Fitting a Minibinder to a DUF6950 Protein

How do you hold on to a surface that mixes greasy patches with groups that are perfectly comfortable in water? That was the problem at this site on the DUF6950 domain-containing protein of Pseudosulfitobacter pseudonitzschiae. Across a helix and neighbouring strands, leucine, isoleucine and phenylalanine lay among glutamines and arginines. Covering hydrocarbon generally pays, but a polar group stripped of its water needs a new partner.

The target sequence was: MTGIARLPDWRQRLQTYIQDVSRTPFEEGVNDCALFLAGGVAAMTGVDYGAPFRGRYTTIRGGLRVLRRAGFEDHVALAQHHLAAKPVAFANVGDGAIVLSGNERALGIVQGPNVFVLRPEGLGHVPLAAAHSVLVV

The starting binder, 68 residues long, was: SLKELIRKILKKAGIKLSEEQIEEVSETVSNMARYNKGYSDKERIELVKTIIALFAGDDEAYDKLFNN

The predicted pose of the binder on its target:
Amino acid sequence: MTGIARLPDWRQRLQTYIQDVSRTPFEEGVNDCALFLAGGVAAMTGVDYGAPFRGRYTTIRGGLRVLRRAGFEDHVALAQHHLAAKPVAFANVGDGAIVLSGNERALGIVQGPNVFVLRPEGLGHVPLAAAHSVLVV
Amino acid sequence: SLKELIRKILKKAGIKLSEEQIEEVSETVSNMARYNKGYSDKERIELVKTIIALFAGDDEAYDKLFNN
């Protein structure tokens, strides 16, 4: 996210986004694990790094295929391409986070000592202490 | 009830939210609790604090909720 700043009202935009996600059924290619952070970044900055992929797949395998054709190993690689990394110690509210979720890496959004994560079961949260790294938003 | 817990946390932290905001916090927590039915009391309290901080939207409220 080089050269893209948060909008002045980014806090309200984040609130609205999380509220909306909490009400929205999980759906691959629309409201899913890969697009959750991208949607948060779009809300806070006005720029959607997930836009080329939104609506382009309906299954996990389809999403992975679309990402790999674009040159990204997975959704974490896509986020890392667009967002600079920093140590977890420097996390701010609204930053992205790479967390371990079972045997996989998941993308989340920092909210204080916790990270919002979106799973097939719905929106949840995990401790920031579970984050592997933070992605600058 | 969940609203009673929200009000208790708000009072203890000295944070004021409108009744509309309390309703919105309650709805958001309820949607997430559906996903997290195995939460301990401590984890539920952390979720409620996290959502209150989201709706309060300022650093002072954040500090009151988490830095004690």

Every structure and binding effect I describe was computed, and none should be taken as a measurement. Each trial made mutations in the best binder so far, which I call the incumbent.

Trial 1 changed E to W at position 27 and Y to K at position 35. My read of the prediction was a large loss in affinity. In the binder's second helix, E27 had formed a salt bridge with the target's R23, whereas tryptophan merely lay against it. K35 kept the tyrosine's contact with target E121 but lost G122. The binder's N31 also stopped packing against target S22 and moved its hydrogen bond to that residue's backbone. New links from binder E24 to target Q19 and R23 apparently could not compensate.

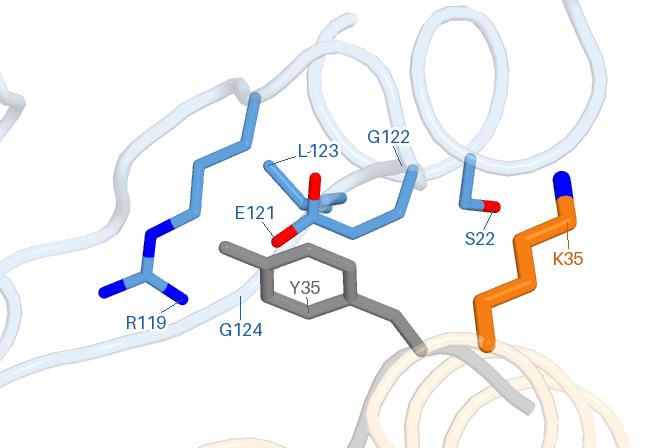
Y to K at position 35, with the old side chain gray, the new one orange, and target residues including E121 and G122 blue. In every panel, a dashed line is a polar contact in that particular model; the text counts only contacts that most of the models share.

Trial 2 changed E to D at position 43 and F to L at position 55. Edited this way, the binder was predicted to bind less strongly. In its third helix, F55 had spanned target Q15 and Q19, and the smaller leucine reached only Q15. D43 settled against target H125, but binder L47 left that histidine, and binder T50 lost its hold on target N114 and F116. These losses probably outweighed the contacts gained.

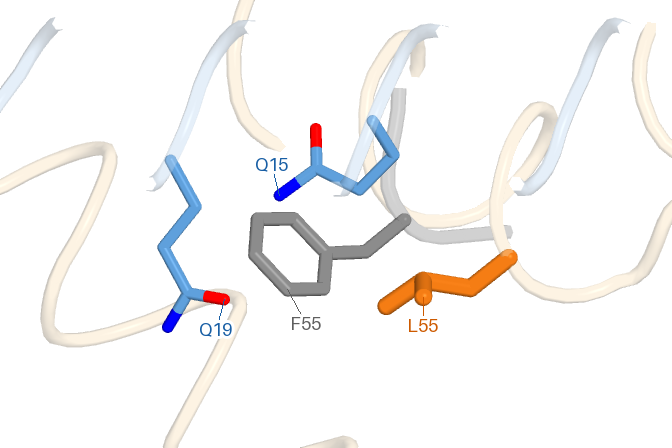
F to L at position 55, beside target Q15 and Q19.

Trial 3 changed M to L at position 32 and F to Q at position 66. In terms of modelled binding, this was a big step backward. Leucine touched target F116, L123 and G124 just as methionine had. In the fourth helix, however, glutamine gave up the phenylalanine's contact with target P113. Aromatic rings pack well against proline, so I suspected that loss, although the mutations were not separated.

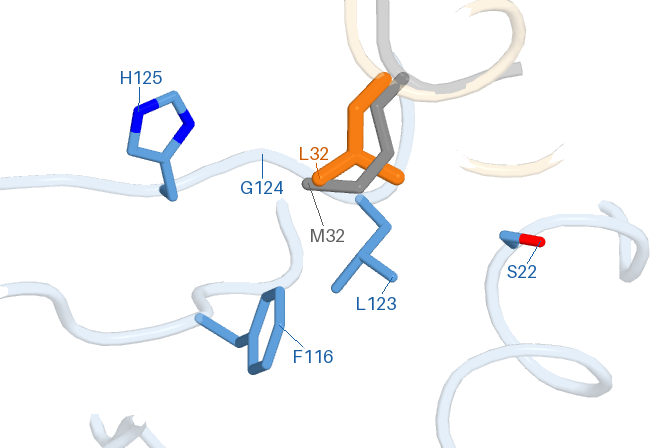
M to L at position 32, near target F116, L123 and G124.

Trial 4 changed N to L at position 31 and Y to I at position 35. Once these were made, the expected grip was far looser. I35 still covered target E121 and G122. Leucine, though, had no side-chain group to replace the hydrogen bond from N31 to target S22, and it only grazed the serine. Removing that polar partner seemed the likelier cause.

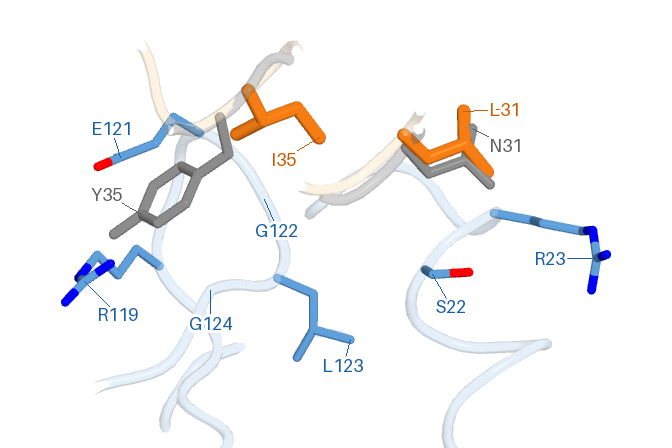
N to L at position 31 and Y to I at position 35, near target S22, E121 and G122.

Trial 5 changed E to T at position 27 and L to A at position 47. The pair weakened predicted binding. Neutral threonine lost the salt bridge to target R23, and alanine hardly reached target H125, where leucine had rested. The binder's N31, M32 and Y39 also lost contacts with target S22, F116 and H125, respectively, suggesting a wider loosening.

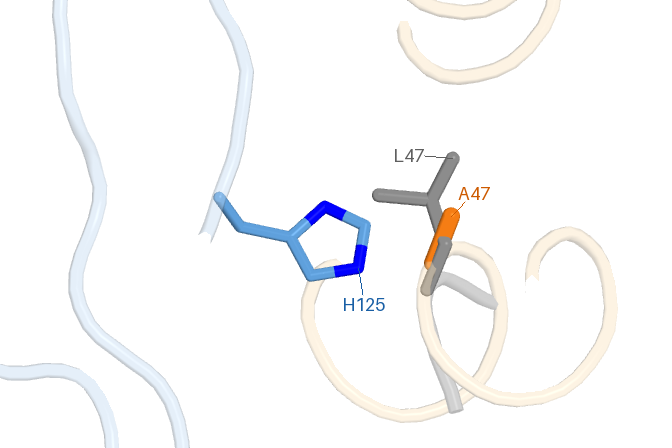
L to A at position 47, beside target H125.

Trial 6 changed I to V at position 22 and E to Q at position 24. Computed binding strength seemed level with the incumbent's. Neither residue at position 22 had lasting contact with the target. Q24 leaned on target Q19, which glutamate had only brushed, without evident benefit. The starting design stayed.

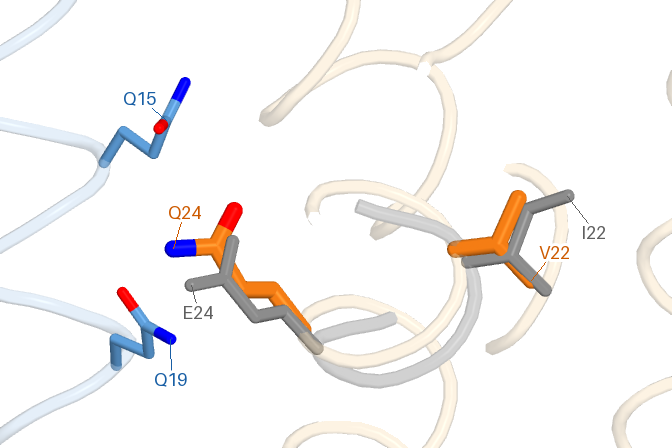
I to V at position 22 and E to Q at position 24, with target Q15 and Q19.

Trial 7 changed L to V at position 54 and Y to F at position 62. I read this prediction as a steep fall in affinity. L54 had nestled among target L14, Q15, I18 and Q111, while Y62 lay on target G112 and P113. The variant could not be placed reliably on the target, so I could only guess that valine was too short for that partly hydrophobic patch, or that the tyrosine's hydroxyl mattered.

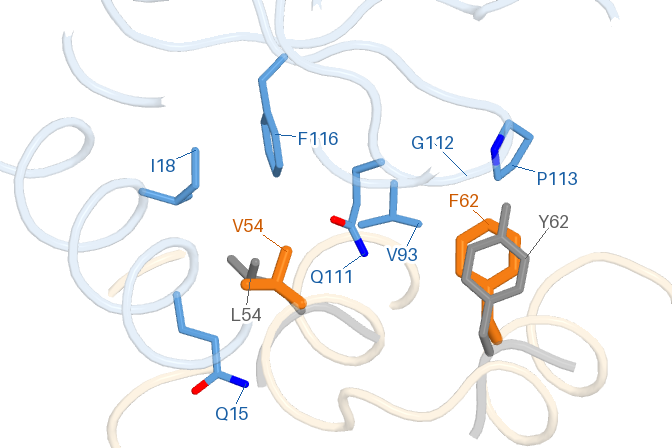
L to V at position 54 and Y to F at position 62, with target I18, Q111 and P113.

Trial 8 changed E to D at position 27 and Y to A at position 35. This binder was expected to bind about as strongly, and the incumbent stayed. The shorter aspartate lost the salt bridge to target R23, and alanine touched target G122 without reaching E121. Apparently neither the bridge nor the ring was essential, though a gain could have masked a loss.

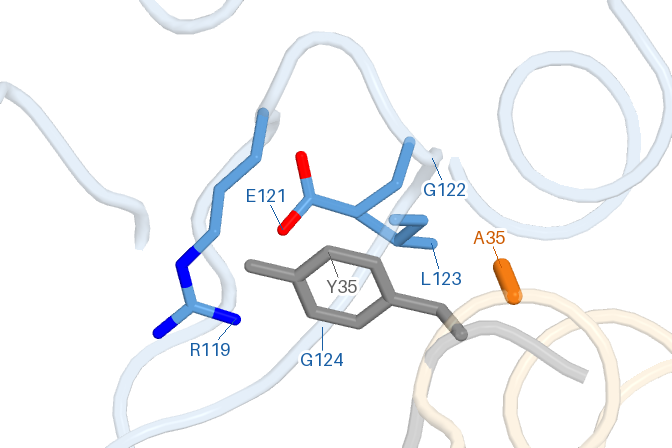
Y to A at position 35, near target E121 and G122.

Trial 9 changed A to H at position 53 and L to Y at position 54. For predicted binding, this was a major setback. A53 had just skimmed target Q111, beside the patch occupied by L54. Bulky rings may have crowded this junction of target helix and strand, but no trustworthy bound arrangement emerged to show it.

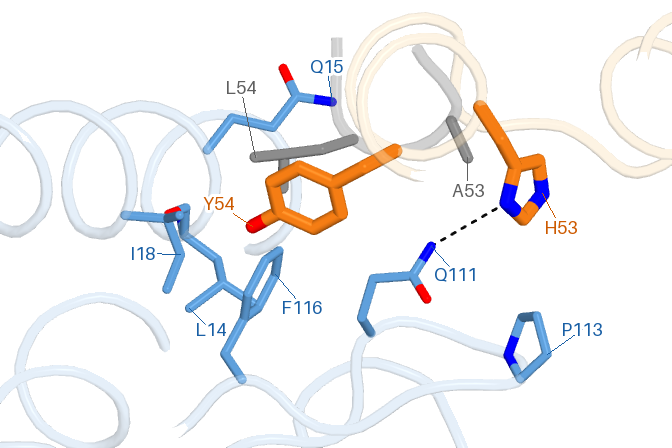
A to H at position 53 and L to Y at position 54, with target L14, I18 and Q111.

Trial 10 changed E to G at position 24 and E to D at position 46. With both in place, the modelled grip tightened, and this became the incumbent. G24, like the glutamate before it, only brushed target Q19. E46 had hovered near target P113, N114 and H125, whereas D46 formed a hydrogen bond with N114. The shorter side chain plausibly positioned its carboxylate better, though the glycine may also have contributed.

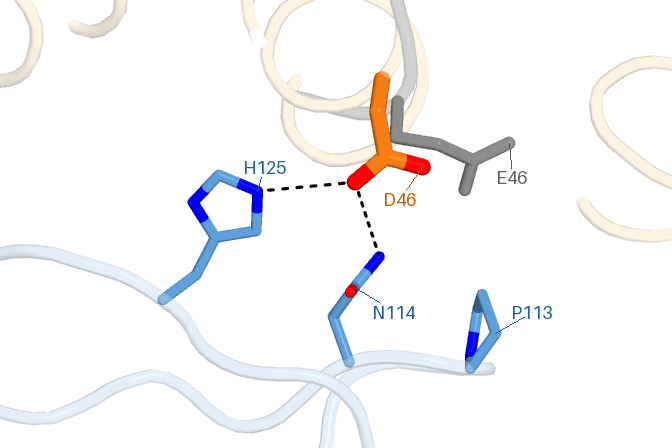
E to D at position 46, near target P113, N114 and H125.

Trial 11 changed N to Q at position 31 and T to Q at position 50. Together they sharply weakened computed binding. Q31 still touched target S22 but lost the hydrogen bond. Q50 kept threonine's contacts with target Q111, N114 and F116 and added a hydrogen bond to H125, while binder D46 lost its bond to N114. Longer side chains seemed to have upset well-matched polar pairs, which depend on distance and angle.

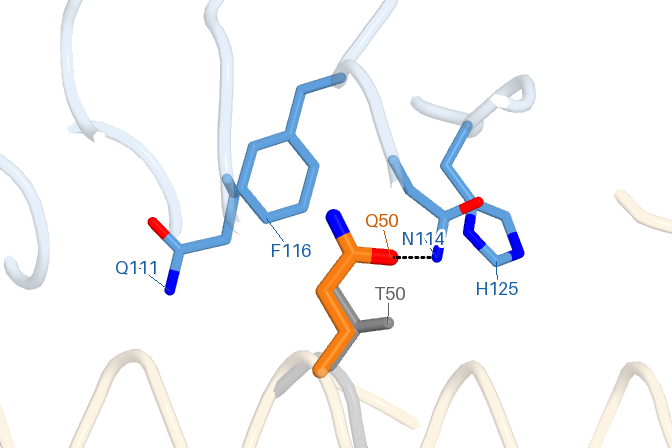
T to Q at position 50, among target Q111, N114, F116 and H125.

Trial 12 changed F to H at position 55 and F to L at position 66. Predicted binding strength came out lower than the incumbent's. L66 preserved the contact with target P113. Histidine kept target Q15 but lost Q19, just as leucine had at position 55, suggesting that the broader phenyl ring covered those glutamines better.

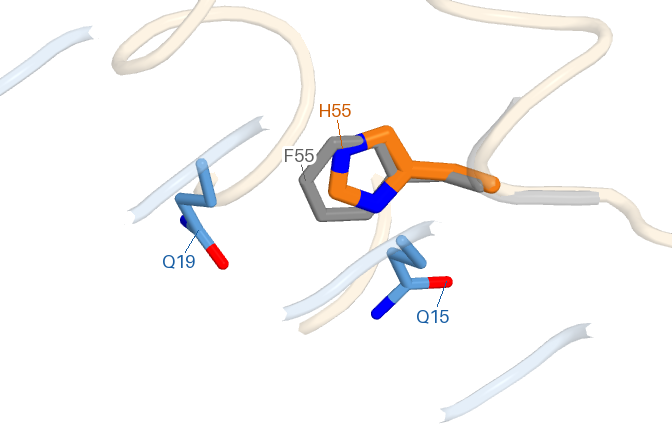
F to H at position 55, beside target Q15 and Q19.

Trial 13 changed M to Y at position 32 and D to E at position 46. My read of the calculation was a loss in affinity. Tyrosine kept target L123 and G124 but left F116 and hydrogen-bonded to H125. Meanwhile binder Y39 lost its hold on that histidine, and binder Y35 left target G122. Since E46 retained the bond to target N114, I suspected that the new ring had displaced useful neighbours.

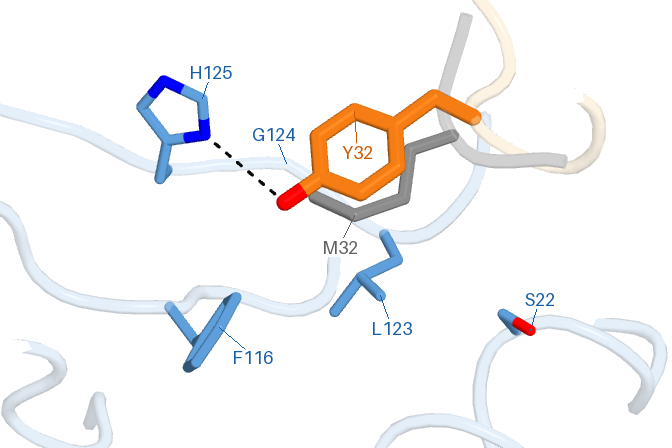
M to Y at position 32, near target F116, L123 and H125.

Trial 14 changed M to I at position 32 and Y to Q at position 62. So edited, the binder was predicted to bind more strongly, and both mutations were carried forward. Isoleucine kept only target L123 from methionine's contacts. Glutamine gave up target P113 but hydrogen-bonded to Q111 and the backbone of G112, and binder Y39 gained a bond to the backbone of target H125. Well-placed polar contacts may have more than repaid the lost packing.

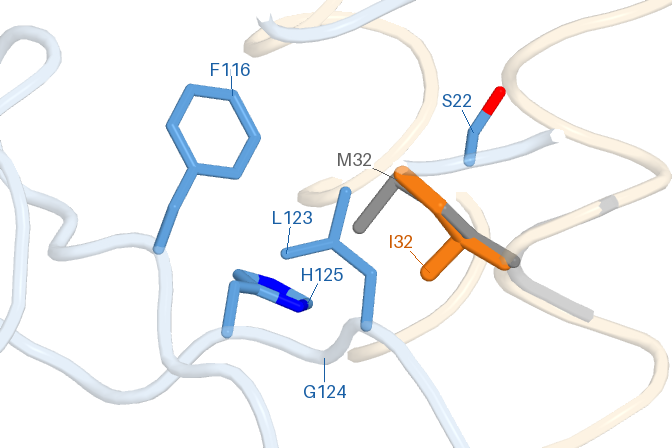
M to I at position 32, near target F116, L123 and G124.

Trial 15 changed A to Y at position 53 and Q to N at position 62. In modelled binding, this was neither a gain nor a loss, so the incumbent stayed. Tyrosine spread over target V93, Q111 and G112, well beyond alanine's reach, while the shorter asparagine lost the hydrogen bonds to Q111 and G112. The effects may have cancelled.

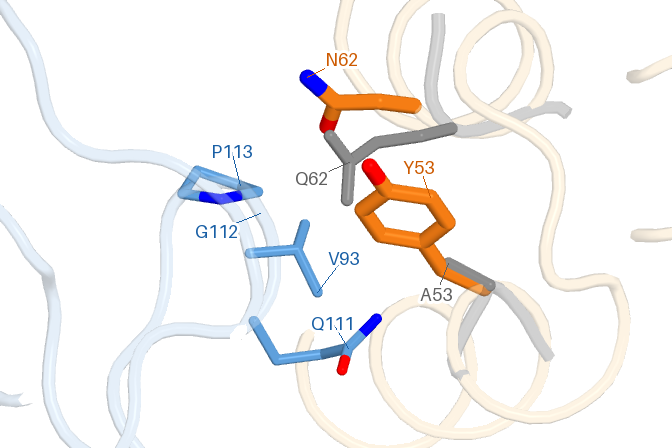
A to Y at position 53 and Q to N at position 62, with target V93, Q111 and G112.

Trial 16 changed I to V at position 15 and Y to A at position 35. Once they were made, the predicted grip was tighter, giving a new incumbent. Position 15, in a loop, had no persistent target contact before or after. Alanine again kept target G122 and dropped E121. A small side chain may have suited that spot, but the contacts did not explain the gain.

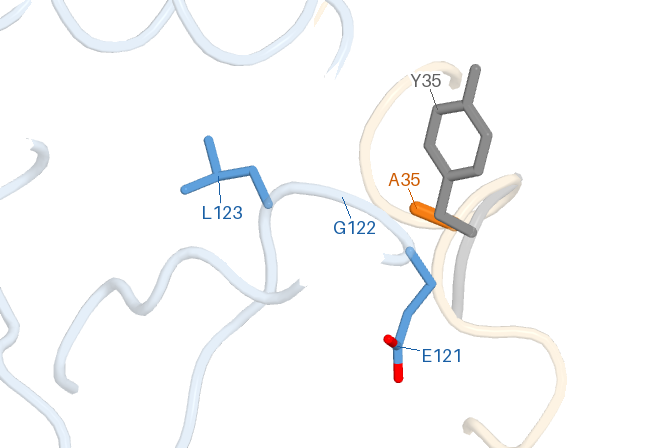
Y to A at position 35, beside target E121, G122 and L123.

Trial 17 changed S to T at position 26 and E to D at position 27. The pair had no real effect on computed binding and was not kept. Position 26 stayed off the interface, and this time aspartate maintained the salt bridge to target R23, so either acid seemed to serve.

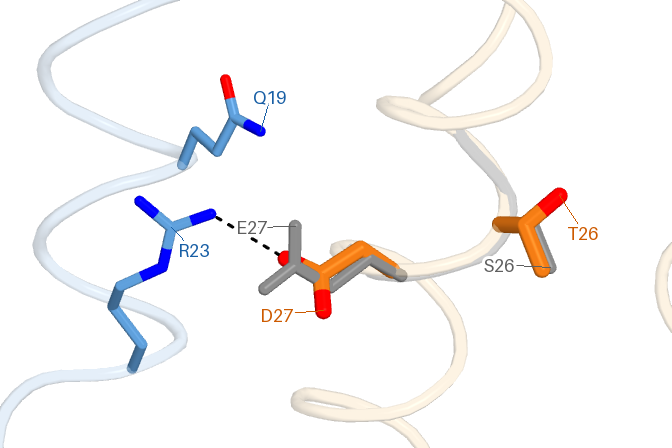
S to T at position 26 and E to D at position 27, with target Q19 and R23.

Trial 18 changed E to L at position 43 and F to M at position 55. Expected binding strength fell below the incumbent's. Leucine made fuller contact with target H125 than glutamate had. Methionine still spanned target Q15 and Q19, and the binder's backbone gained hydrogen bonds to Q15. The contacts offered no clear reason for the decline, though a flexible chain may have been a poor substitute for a flat, rigid ring.

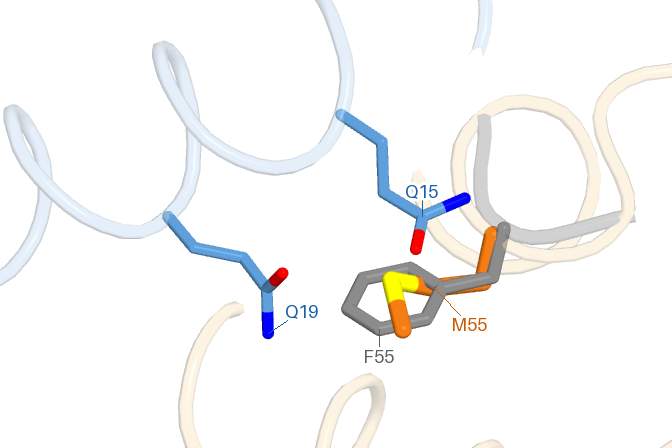
F to M at position 55, beside target Q15 and Q19.

Trial 19 changed E to D at position 27 and N to L at position 36. I read the prediction as a loss in affinity. The binder's loop residue N36 had hydrogen-bonded to target R119 and the backbone of L123. Leucine did neither, and binder Y39 also came away from target H125. D27 scarcely reached target R23, but that mutation had been tolerated before, so I suspected the loop.

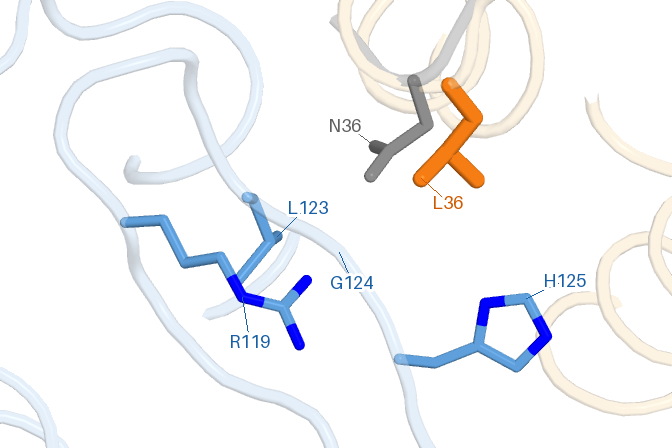
N to L at position 36, near target R119, L123 and H125.

The best design was therefore the one from trial 16, predicted to bind far better than the start. It carried I to V at position 15, E to G at 24, M to I at 32, Y to A at 35, E to D at 46 and Y to Q at 62.

Its sequence was: SLKELIRKILKKAGVKLSEEQIEGVSETVSNIARANKGYSDKERIDLVKTIIALFAGDDEAQDKLFNN

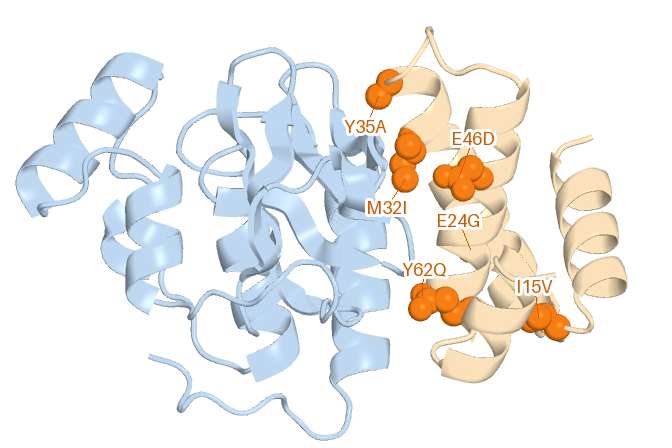
The final complex, with the target pale blue, the binder pale orange, and side chains that differ from the start as orange spheres.

So what did this target want? Because mutations came in pairs, my answers for single positions are inferences. The predictions favored a hydrophobic centre on the binder: L54 against target L14 and I18, F55 across Q15 and Q19, I51 on F116 and L47 on H125, with F66 on P113 and I32 on L123 to either side.

Around it, they favored polar side chains of suitable length: binder N31 for target S22, N36 for R119 and L123, Y39 for H125, D46 and T50 for N114, and Q62 for Q111 and G112. Acids at binder positions 27 and 59 met target R23 and R11, although the first bridge seemed dispensable and the second was never tested. Alanine sufficed at position 35.

The predictions argued against resizing the binder's L54, replacing F55, lengthening N31 and T50 together, or making N31 or N36 greasy. They also gave little reward for new contacts that came at the cost of an existing hydrogen bond.